Q: The target is a DUF3471 domain-containing protein from Deinococcus.

Target sequence: MSTLRLFRTALLSALCAGSALALTPSLTVQQVAQAAQEGDAMFHKNGAYVWGSYLLKTYTEDIRLRVDSPEVDGIALGTPYERLRYASFLASFQDMALTPAQSVQLAGTLKNKLTFLVYTHSPRGVGEEEEQWQQAYHSGDVKPSANREHSYLDAYKAATLTVGGRTLQAQPQIDGPYRDQFTLPTGGADFRFLGVVQYTFDLTGLPAKGTATLRFSDSEGNRFSQTARLDQLK

Starting nanobody, numbered sequentially: QVQLVESGGGLVQAGGSLRLSCAASGFISGMGIMAWFRRAPGKEREFVAAITWNGRNTFYTDSVKGRFTISRDHAKNTVSLQMNSLRPEDTAVYYCATLGLLTGAIYWGQGTRVTVSA

Backbone model:
């Protein structure tokens, strides 16, 4: 039996056991290095960021933007481990692989944070949204923003997280709006706004285990409830 | 499926300029980054420049810094690479690349050839 065969068997066993570990709000130096290594390897070996169990829900099998798809496309969980892993993947994509010191510094900013990432697209075309905002500007109800274009994302409100018998609240952190082109059913093209709505909760002083339940509404008031098993994710 | 189409390549004399464009379509949600890579004959693909999707942060490899400018047109979902003071060592096939946020996949264009003659 080759040493490679034994190593692969041992690695698979360790990975299975490791994947069952509970949420780690404060990463050890070893966990920081592991997350950074995994993210870098996803860029170099997979050519893709592999969410795994951190992708909690998708509402369409084809993630391409579509006119008739639900506004919420998917919900992902950002633990300190996952967010560091993603940052490492993105850094490698930019040819700026994280150093150990940079990885440790970033891990410090992620301590005790649990982020839900809500991937969305507008229910309306860019032109229709722009007309609505232009009307609001002319009436004086809203002022144009120099820093971020107004969009459907402005309608996102605070979300709640229920964990450990406690209910926490977080304001949306908006990443967007972005524009994407998609093909109409008629074969033409149109543009829609996209965005990622992030809800970050501070779990300091709370159990890093059990079930956490996120509740939020989309831009049209449709309600969502999404659970995460903290005892099944690191 | 995300599609990326590069254009603007061609033959240019050293010291000249070219502007590359990349049109992107068919991907979901806030791409964190769009980038240009290049592959010179007999070499590995190397990073050239990147821009965050919101257009606020740019990154450049050292050999092009000060000569190349990456920019983004939000309205048309395009990214451009303005290449000035071109040198023979800039000769390569230039590829646009982007990251699908929800999929996590890296999408590559077909490439556009840039040749810089001495």

A: Every structure and binding outcome here is predicted rather than measured.

Q: What happens with alanine in place of the binder's Leu101, in CDR3?

A: The leucine rests against the target's Tyr119. With alanine the modelled interface improves, making this variant the incumbent, the design that further changes build on. Alanine still reaches Tyr119, so the longer side chain seems unnecessary.

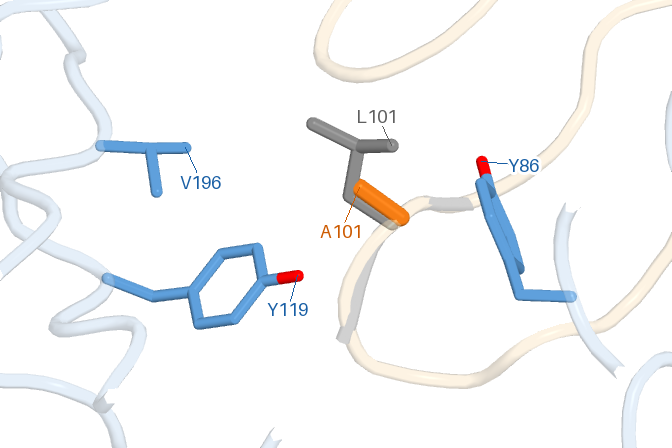
Alanine in place of Leu101, with the old side chain gray, the new one orange, and target residues Tyr86, Tyr119 and Val196 blue. Here and below, any dashes link polar atoms that lie close in one sampled model; the description keeps to bonds found in a majority of the models.

Q: And tyrosine in place of Ile106, also in CDR3?

A: Isoleucine nestles among the target's Phe43, Gly47, Phe89 and Phe93. The modelled interface deteriorates sharply, and no reliable pose emerges. Tyrosine may be too large or too polar for this hydrophobic cluster.

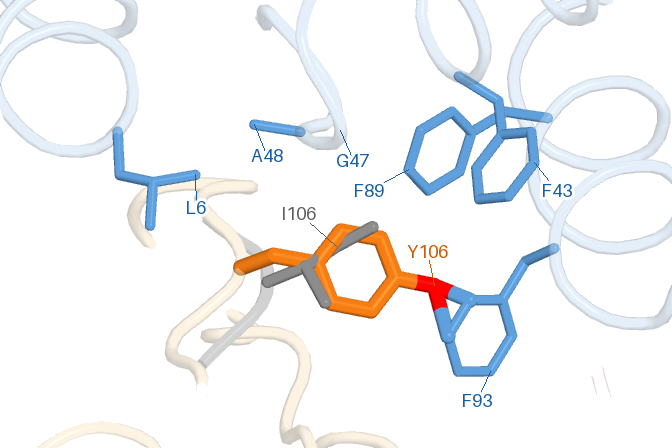
Tyrosine in place of Ile106, with target Phe43, Phe89 and Phe93.

Q: What about glutamine in place of Gly26, in CDR1?

A: Glycine grazes the target's Arg64, Asp180 and Gln181. Here the modelled interface deteriorates. Glutamine only brushes Gln181, and the binder's Ile33 loses the target's Gln94, though other contacts form. The loop may need glycine's backbone freedom.

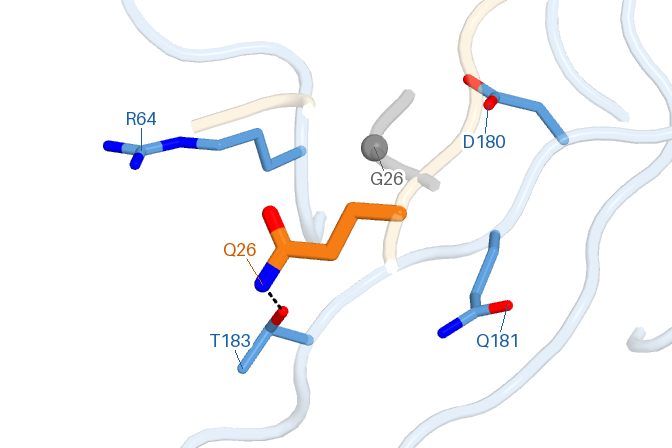
Glutamine in place of Gly26, with target Arg64, Asp180 and Gln181.

Q: How does aspartate in place of Leu102 fare?

A: This CDR3 leucine lies against the target's Ile63, Asp73 and Tyr119, while its backbone hydrogen-bonds to Trp51. The modelled interface deteriorates severely, leaving no dependable pose. Aspartate probably sacrifices hydrophobic contact while putting a negative charge beside Asp73.

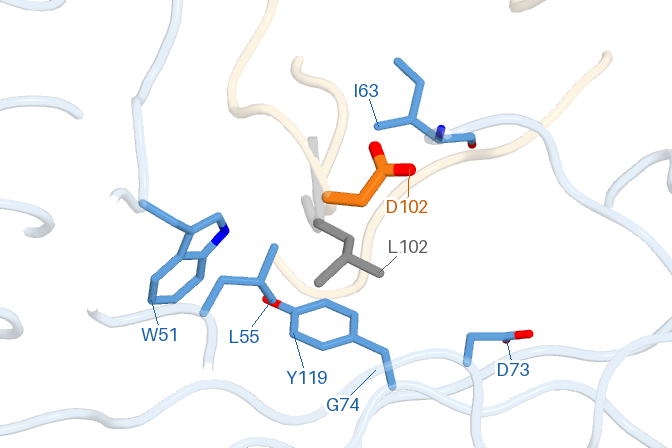
Aspartate in place of Leu102, with target Trp51, Ile63, Asp73 and Tyr119.

Q: Suppose CDR2 takes valine in place of Trp53 and histidine in place of Phe59?

A: Tryptophan contacts the target's Tyr178, and phenylalanine its Gln94. The modelled interface improves greatly, and both changes join the incumbent. Valine keeps the Tyr178 contact, while histidine meets the target's Gln94 and Met96 and hydrogen-bonds to the Gln94 backbone. That bond plausibly helps, but this variant cannot separate the two changes.

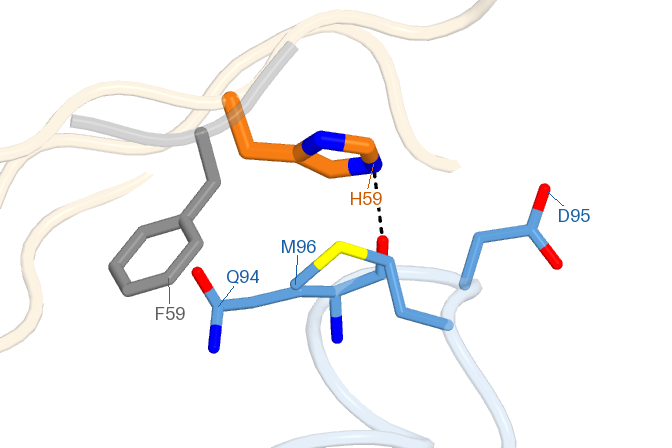
Histidine in place of Phe59, with target Gln94, Asp95 and Met96.

Q: What of glycine in place of the new Val53?

A: Valine leans on the target's Tyr178. The modelled interface holds roughly steady, so the incumbent keeps valine. Glycine hardly reaches Tyr178, suggesting that this contact contributes little.

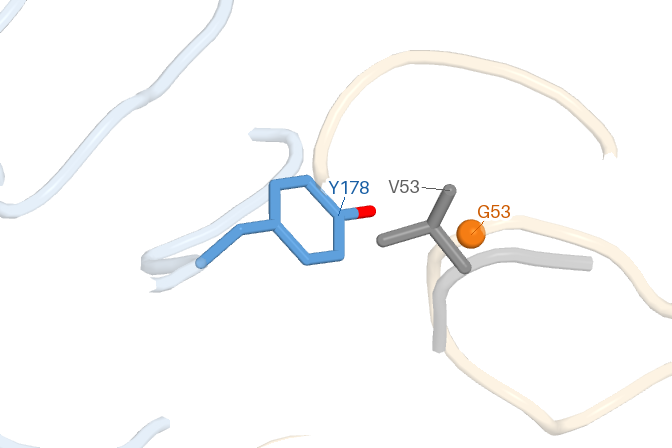
Glycine in place of Val53, with target Tyr178.

Q: And leucine in place of Gly104, in CDR3?

A: Glycine shares a backbone-to-backbone hydrogen bond with the target's Tyr49. With leucine, the modelled interface deteriorates. The bond survives and leucine touches the target's Tyr49, Trp51 and Tyr86, but the binder's Gly26 and Phe27 lose their backbone bonds to target Asp180. Added bulk may nudge the nanobody out of position.

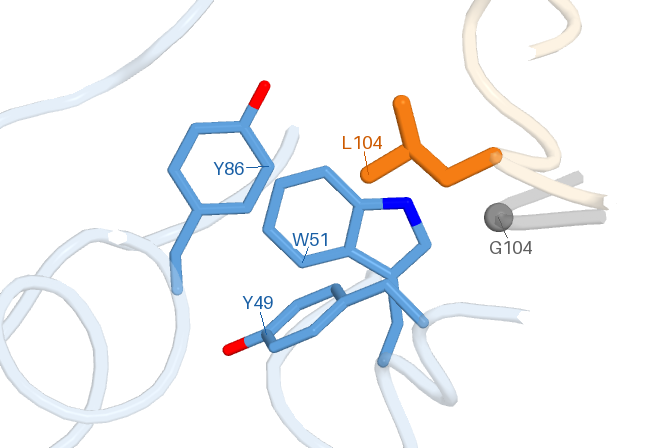
Leucine in place of Gly104, with target Tyr49, Trp51 and Tyr86.

Q: What comes of tyrosine in place of both Gly30 in CDR1 and Thr103 in CDR3?

A: Gly30 has no consistent partner, and Thr103 skims the target's Tyr49, Trp51 and Ile63. The modelled interface deteriorates heavily. Tyr30 hydrogen-bonds to the target's Asp73 and Thr120, while Tyr103 makes only glancing contact. The binder's Gly26 and Phe27 lose their backbone bonds to the target's Asp180–Gln181 segment, which may outweigh the gains.

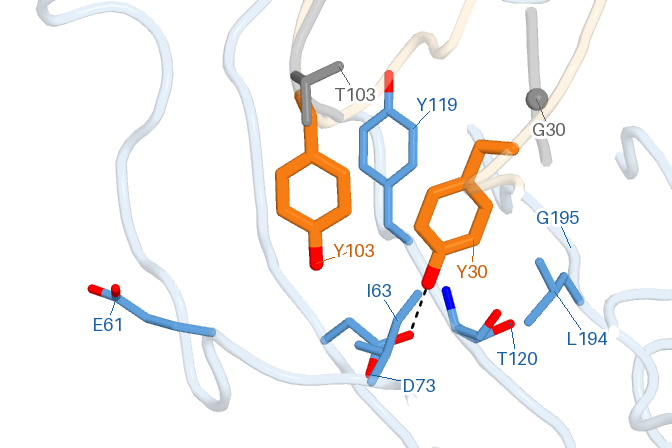
Tyrosines in place of Gly30 and Thr103, with the old binder overlaid on the new pose beside target Ile63, Asp73 and Thr120.

Q: How about leucine in place of Ser29, phenylalanine in place of His59 and phenylalanine in place of Leu99?

A: Ser29 in CDR1 brushes the target's Tyr119 and Leu194, His59 bonds to its Gln94, and Leu99 in CDR3 meets its Phe89. The modelled interface deteriorates markedly. Leu29 and Phe99 both broaden their contacts, but Phe59 cannot make histidine's hydrogen bond, one possible cause among the three changes.

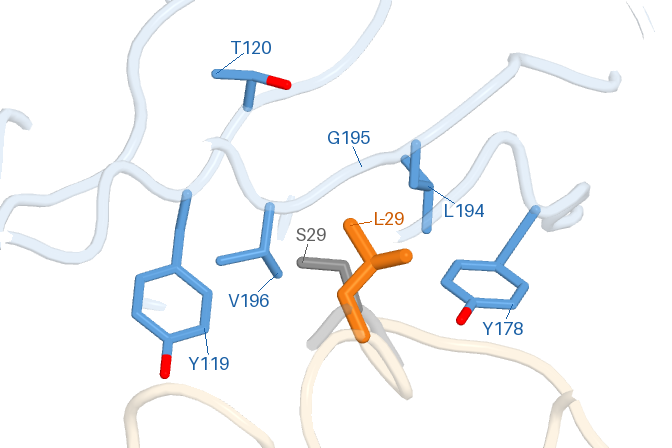
Leucine in place of Ser29, with target Tyr178, Leu194 and Val196.

Q: In CDR2, what about histidine in place of Ala50 with tryptophan in place of His59?

A: Ala50 just reaches the target's Gln94, the hydrogen-bond partner of His59. The pair makes the modelled interface deteriorate steeply. His50 forms its own bond to Gln94, but Trp59 retains only the target's Met96. The new bond apparently cannot compensate, or the two larger rings crowd the site.

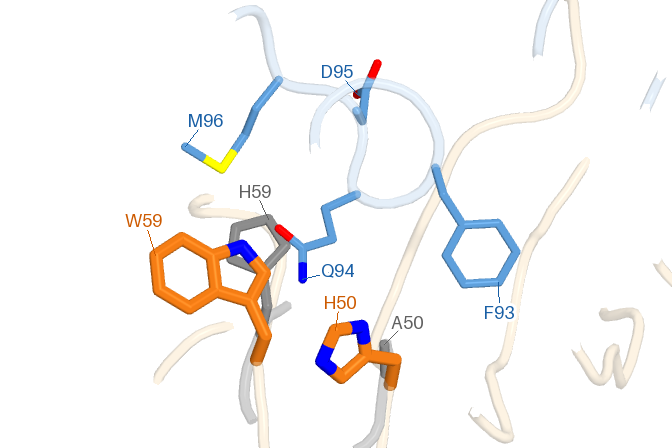
Histidine in place of Ala50 and tryptophan in place of His59, with target Gln94 and Met96.

Q: And leucine in place of Ser29 with phenylalanine in place of His59, leaving Leu99 alone?

A: Serine lightly contacts the target's Tyr119 and Leu194, and histidine engages its Gln94 and Met96. Again the modelled interface deteriorates greatly. Leu29 makes little contact and Phe59 keeps only Met96. The pair is thus costly even without Phe99, perhaps through the lost Gln94 bond.

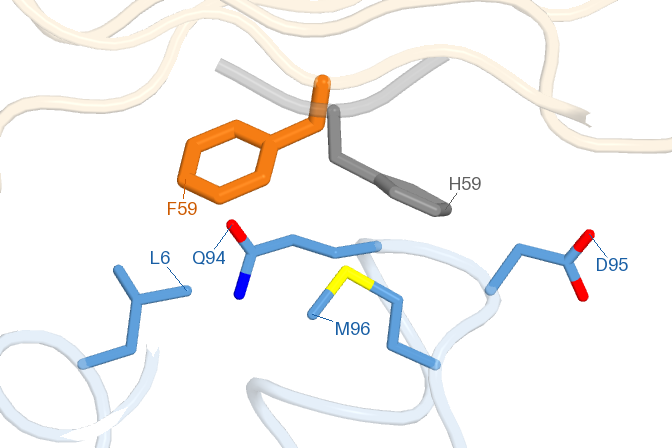
Phenylalanine in place of His59, with target Gln94, Asp95 and Met96.

Q: What follows from leucine in place of Val53 and glutamine in place of Ile106?

A: Valine touches the target's Tyr178, and isoleucine sits in its phenylalanine cluster. The modelled interface deteriorates drastically, with no trustworthy pose. A polar amide among those rings is the likelier cause, although it is not tested alone.

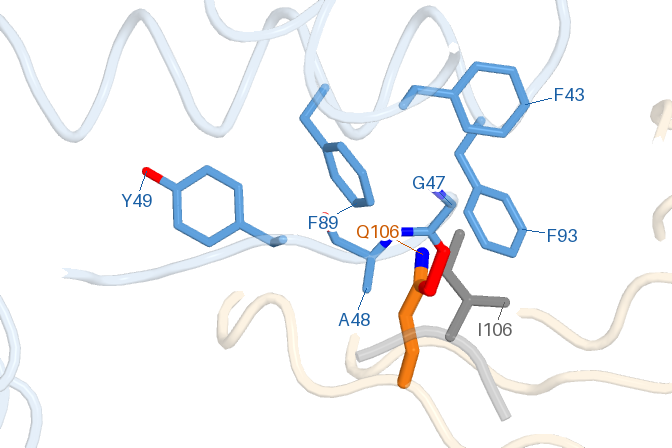
Glutamine in place of Ile106, with target Phe43, Phe89 and Phe93.

Q: How does serine in place of both Met31 and Gly104 do?

A: Met31 in CDR1 lacks a stable contact, while Gly104 bonds to the target's Tyr49 backbone. The modelled interface deteriorates badly. Ser31 grazes the target's Leu90 and Ser104 keeps the bond, but the pose shifts, and the binder's Ala101 loses target Tyr119. A side chain at 104 may again be disruptive, though Ser31 could contribute.

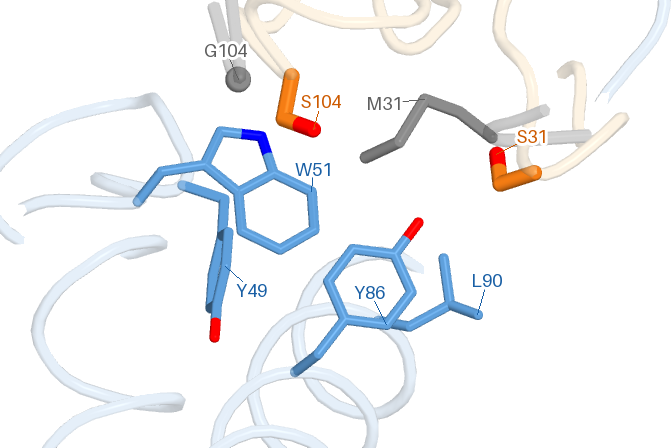
Serines in place of Met31 and Gly104, with target Tyr49, Trp51, Tyr86 and Leu90.

Q: Suppose CDR1 has methionine in place of Phe27, lysine in place of Ile28 and glycine in place of Ser29?

A: Phe27 rests on the target's Ile63 and Leu65, with a backbone bond to Asp180, and the other two make only faint contacts. The modelled interface improves, so the incumbent takes all three. Met27 keeps the bond, Lys28 just reaches the target's Glu61 and Asp62, and Gly29 skims its Asp73 and Tyr119. Charge attraction or loop flexibility may help, but no single change can be credited.

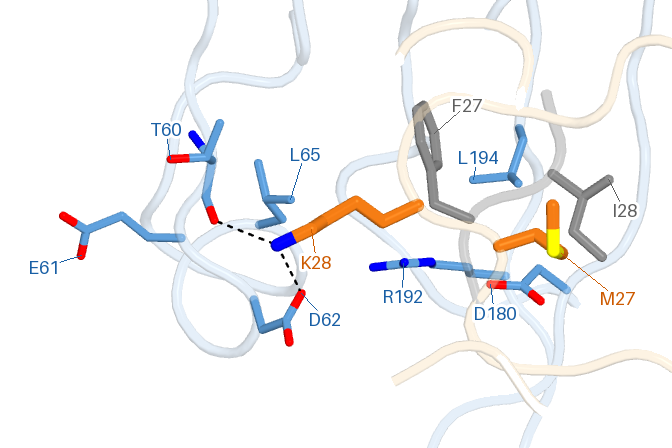
Methionine in place of Phe27 and lysine in place of Ile28, with target Glu61, Asp62 and Asp180.

Q: What does tyrosine in place of His59 do?

A: Histidine contacts the target's Gln94 and Met96 and bonds to the Gln94 backbone. On this single change, the modelled interface deteriorates. Tyrosine touches both residues without that bond, and the binder's Ala50 loses Gln94. Histidine's compact ring probably positions a donor where tyrosine cannot.

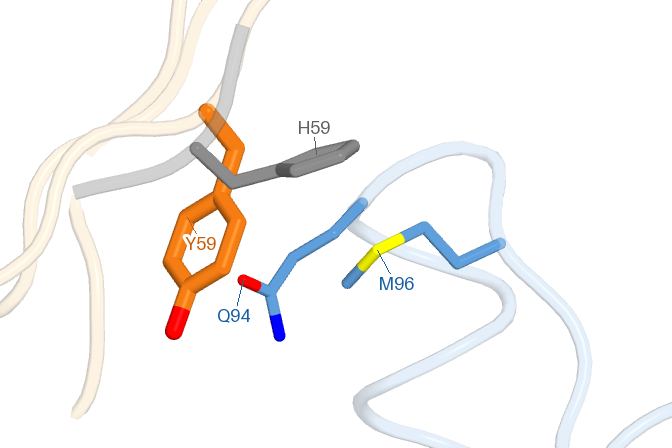
Tyrosine in place of His59, with target Gln94 and Met96.

Q: And tryptophan in place of Val53 with phenylalanine in place of His59, restoring the original CDR2?

A: Valine meets the target's Tyr178, and histidine its Gln94 and Met96. The modelled interface deteriorates sharply. Trp53 adds a backbone bond to Tyr178 and contact with target Val196, but Phe59 lacks the Gln94 bond, which plausibly matters more.

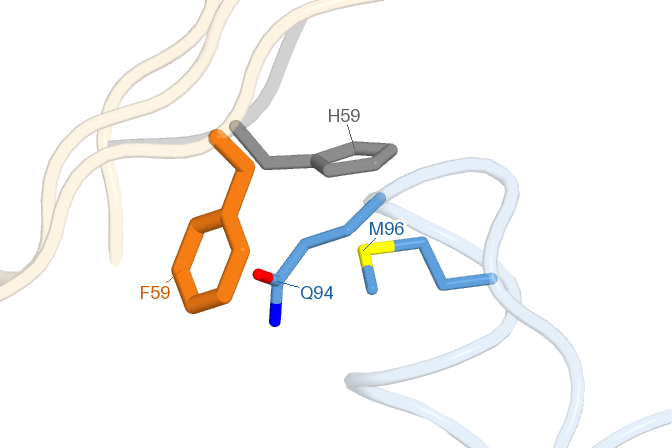
Phenylalanine in place of His59, with target Gln94 and Met96.

Q: What about arginine in place of Lys28, glutamine in place of Met31 and leucine in place of His59?

A: Lys28 brushes the target's Glu61 and Asp62, Met31 grazes its Arg179, and His59 bonds to its Gln94. With these together, the modelled interface deteriorates. Arg28 settles against Glu61, Gln31 finds no regular partner, and Leu59 keeps histidine's neighbours without the hydrogen bond, again a likely cost.

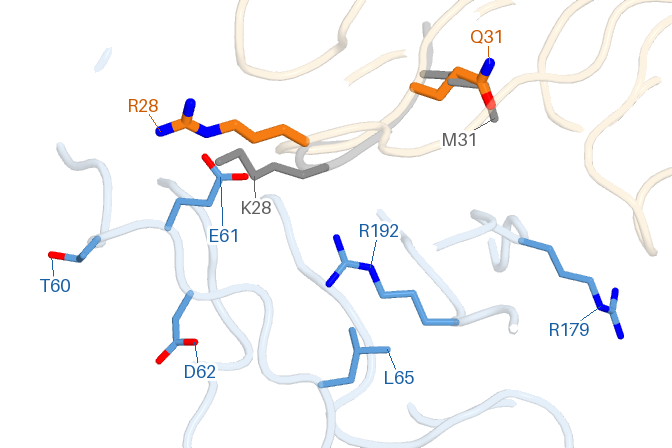
Arginine in place of Lys28 and glutamine in place of Met31, with target Glu61, Asp62 and Arg179.

Q: Which design is best overall?

A: It is the incumbent carrying Met27, Lys28, Gly29, Val53, His59 and Ala101. Its modelled interface improves greatly on the starting one and is predicted with confidence.

Final sequence: QVQLVESGGGLVQAGGSLRLSCAASGMKGGMGIMAWFRRAPGKEREFVAAITVNGRNTHYTDSVKGRFTISRDHAKNTVSLQMNSLRPEDTAVYYCATLGALTGAIYWGQGTRVTVSA

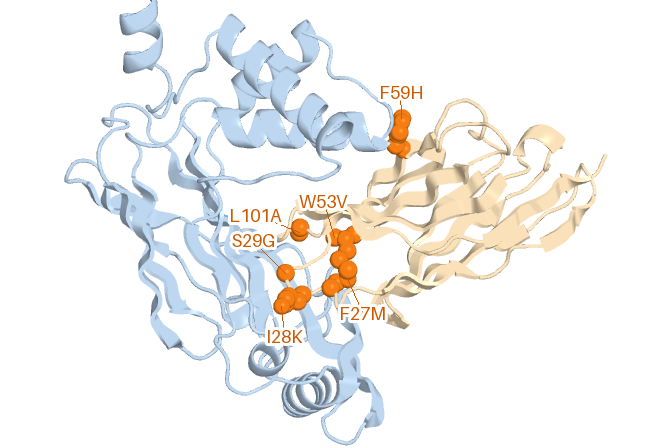
The whole final complex, with the target pale blue, the binder pale orange and side chains that differ from the start as orange spheres.

Q: What does this target want from a binder?

A: The predictions favor aliphatic side chains in CDR3, with Ile106 among the target's Phe43, Phe89 and Phe93, and Leu102 against its Tyr119. In CDR2 they favor histidine at 59, bonded to the target's Gln94 backbone. They also favor keeping the backbone bonds from binder positions 26 and 27 to the target's Asp180–Gln181 segment, and from 102 and 104 to its Trp51 and Tyr49. Glycine is preferred at 26 and 104, and small residues suffice at 53 and 101.

They argue against negative charge at 102, bulky or polar replacements at 106, and replacing His59. Larger side chains that add contacts are not expected to strengthen binding when those hydrogen bonds are lost in exchange.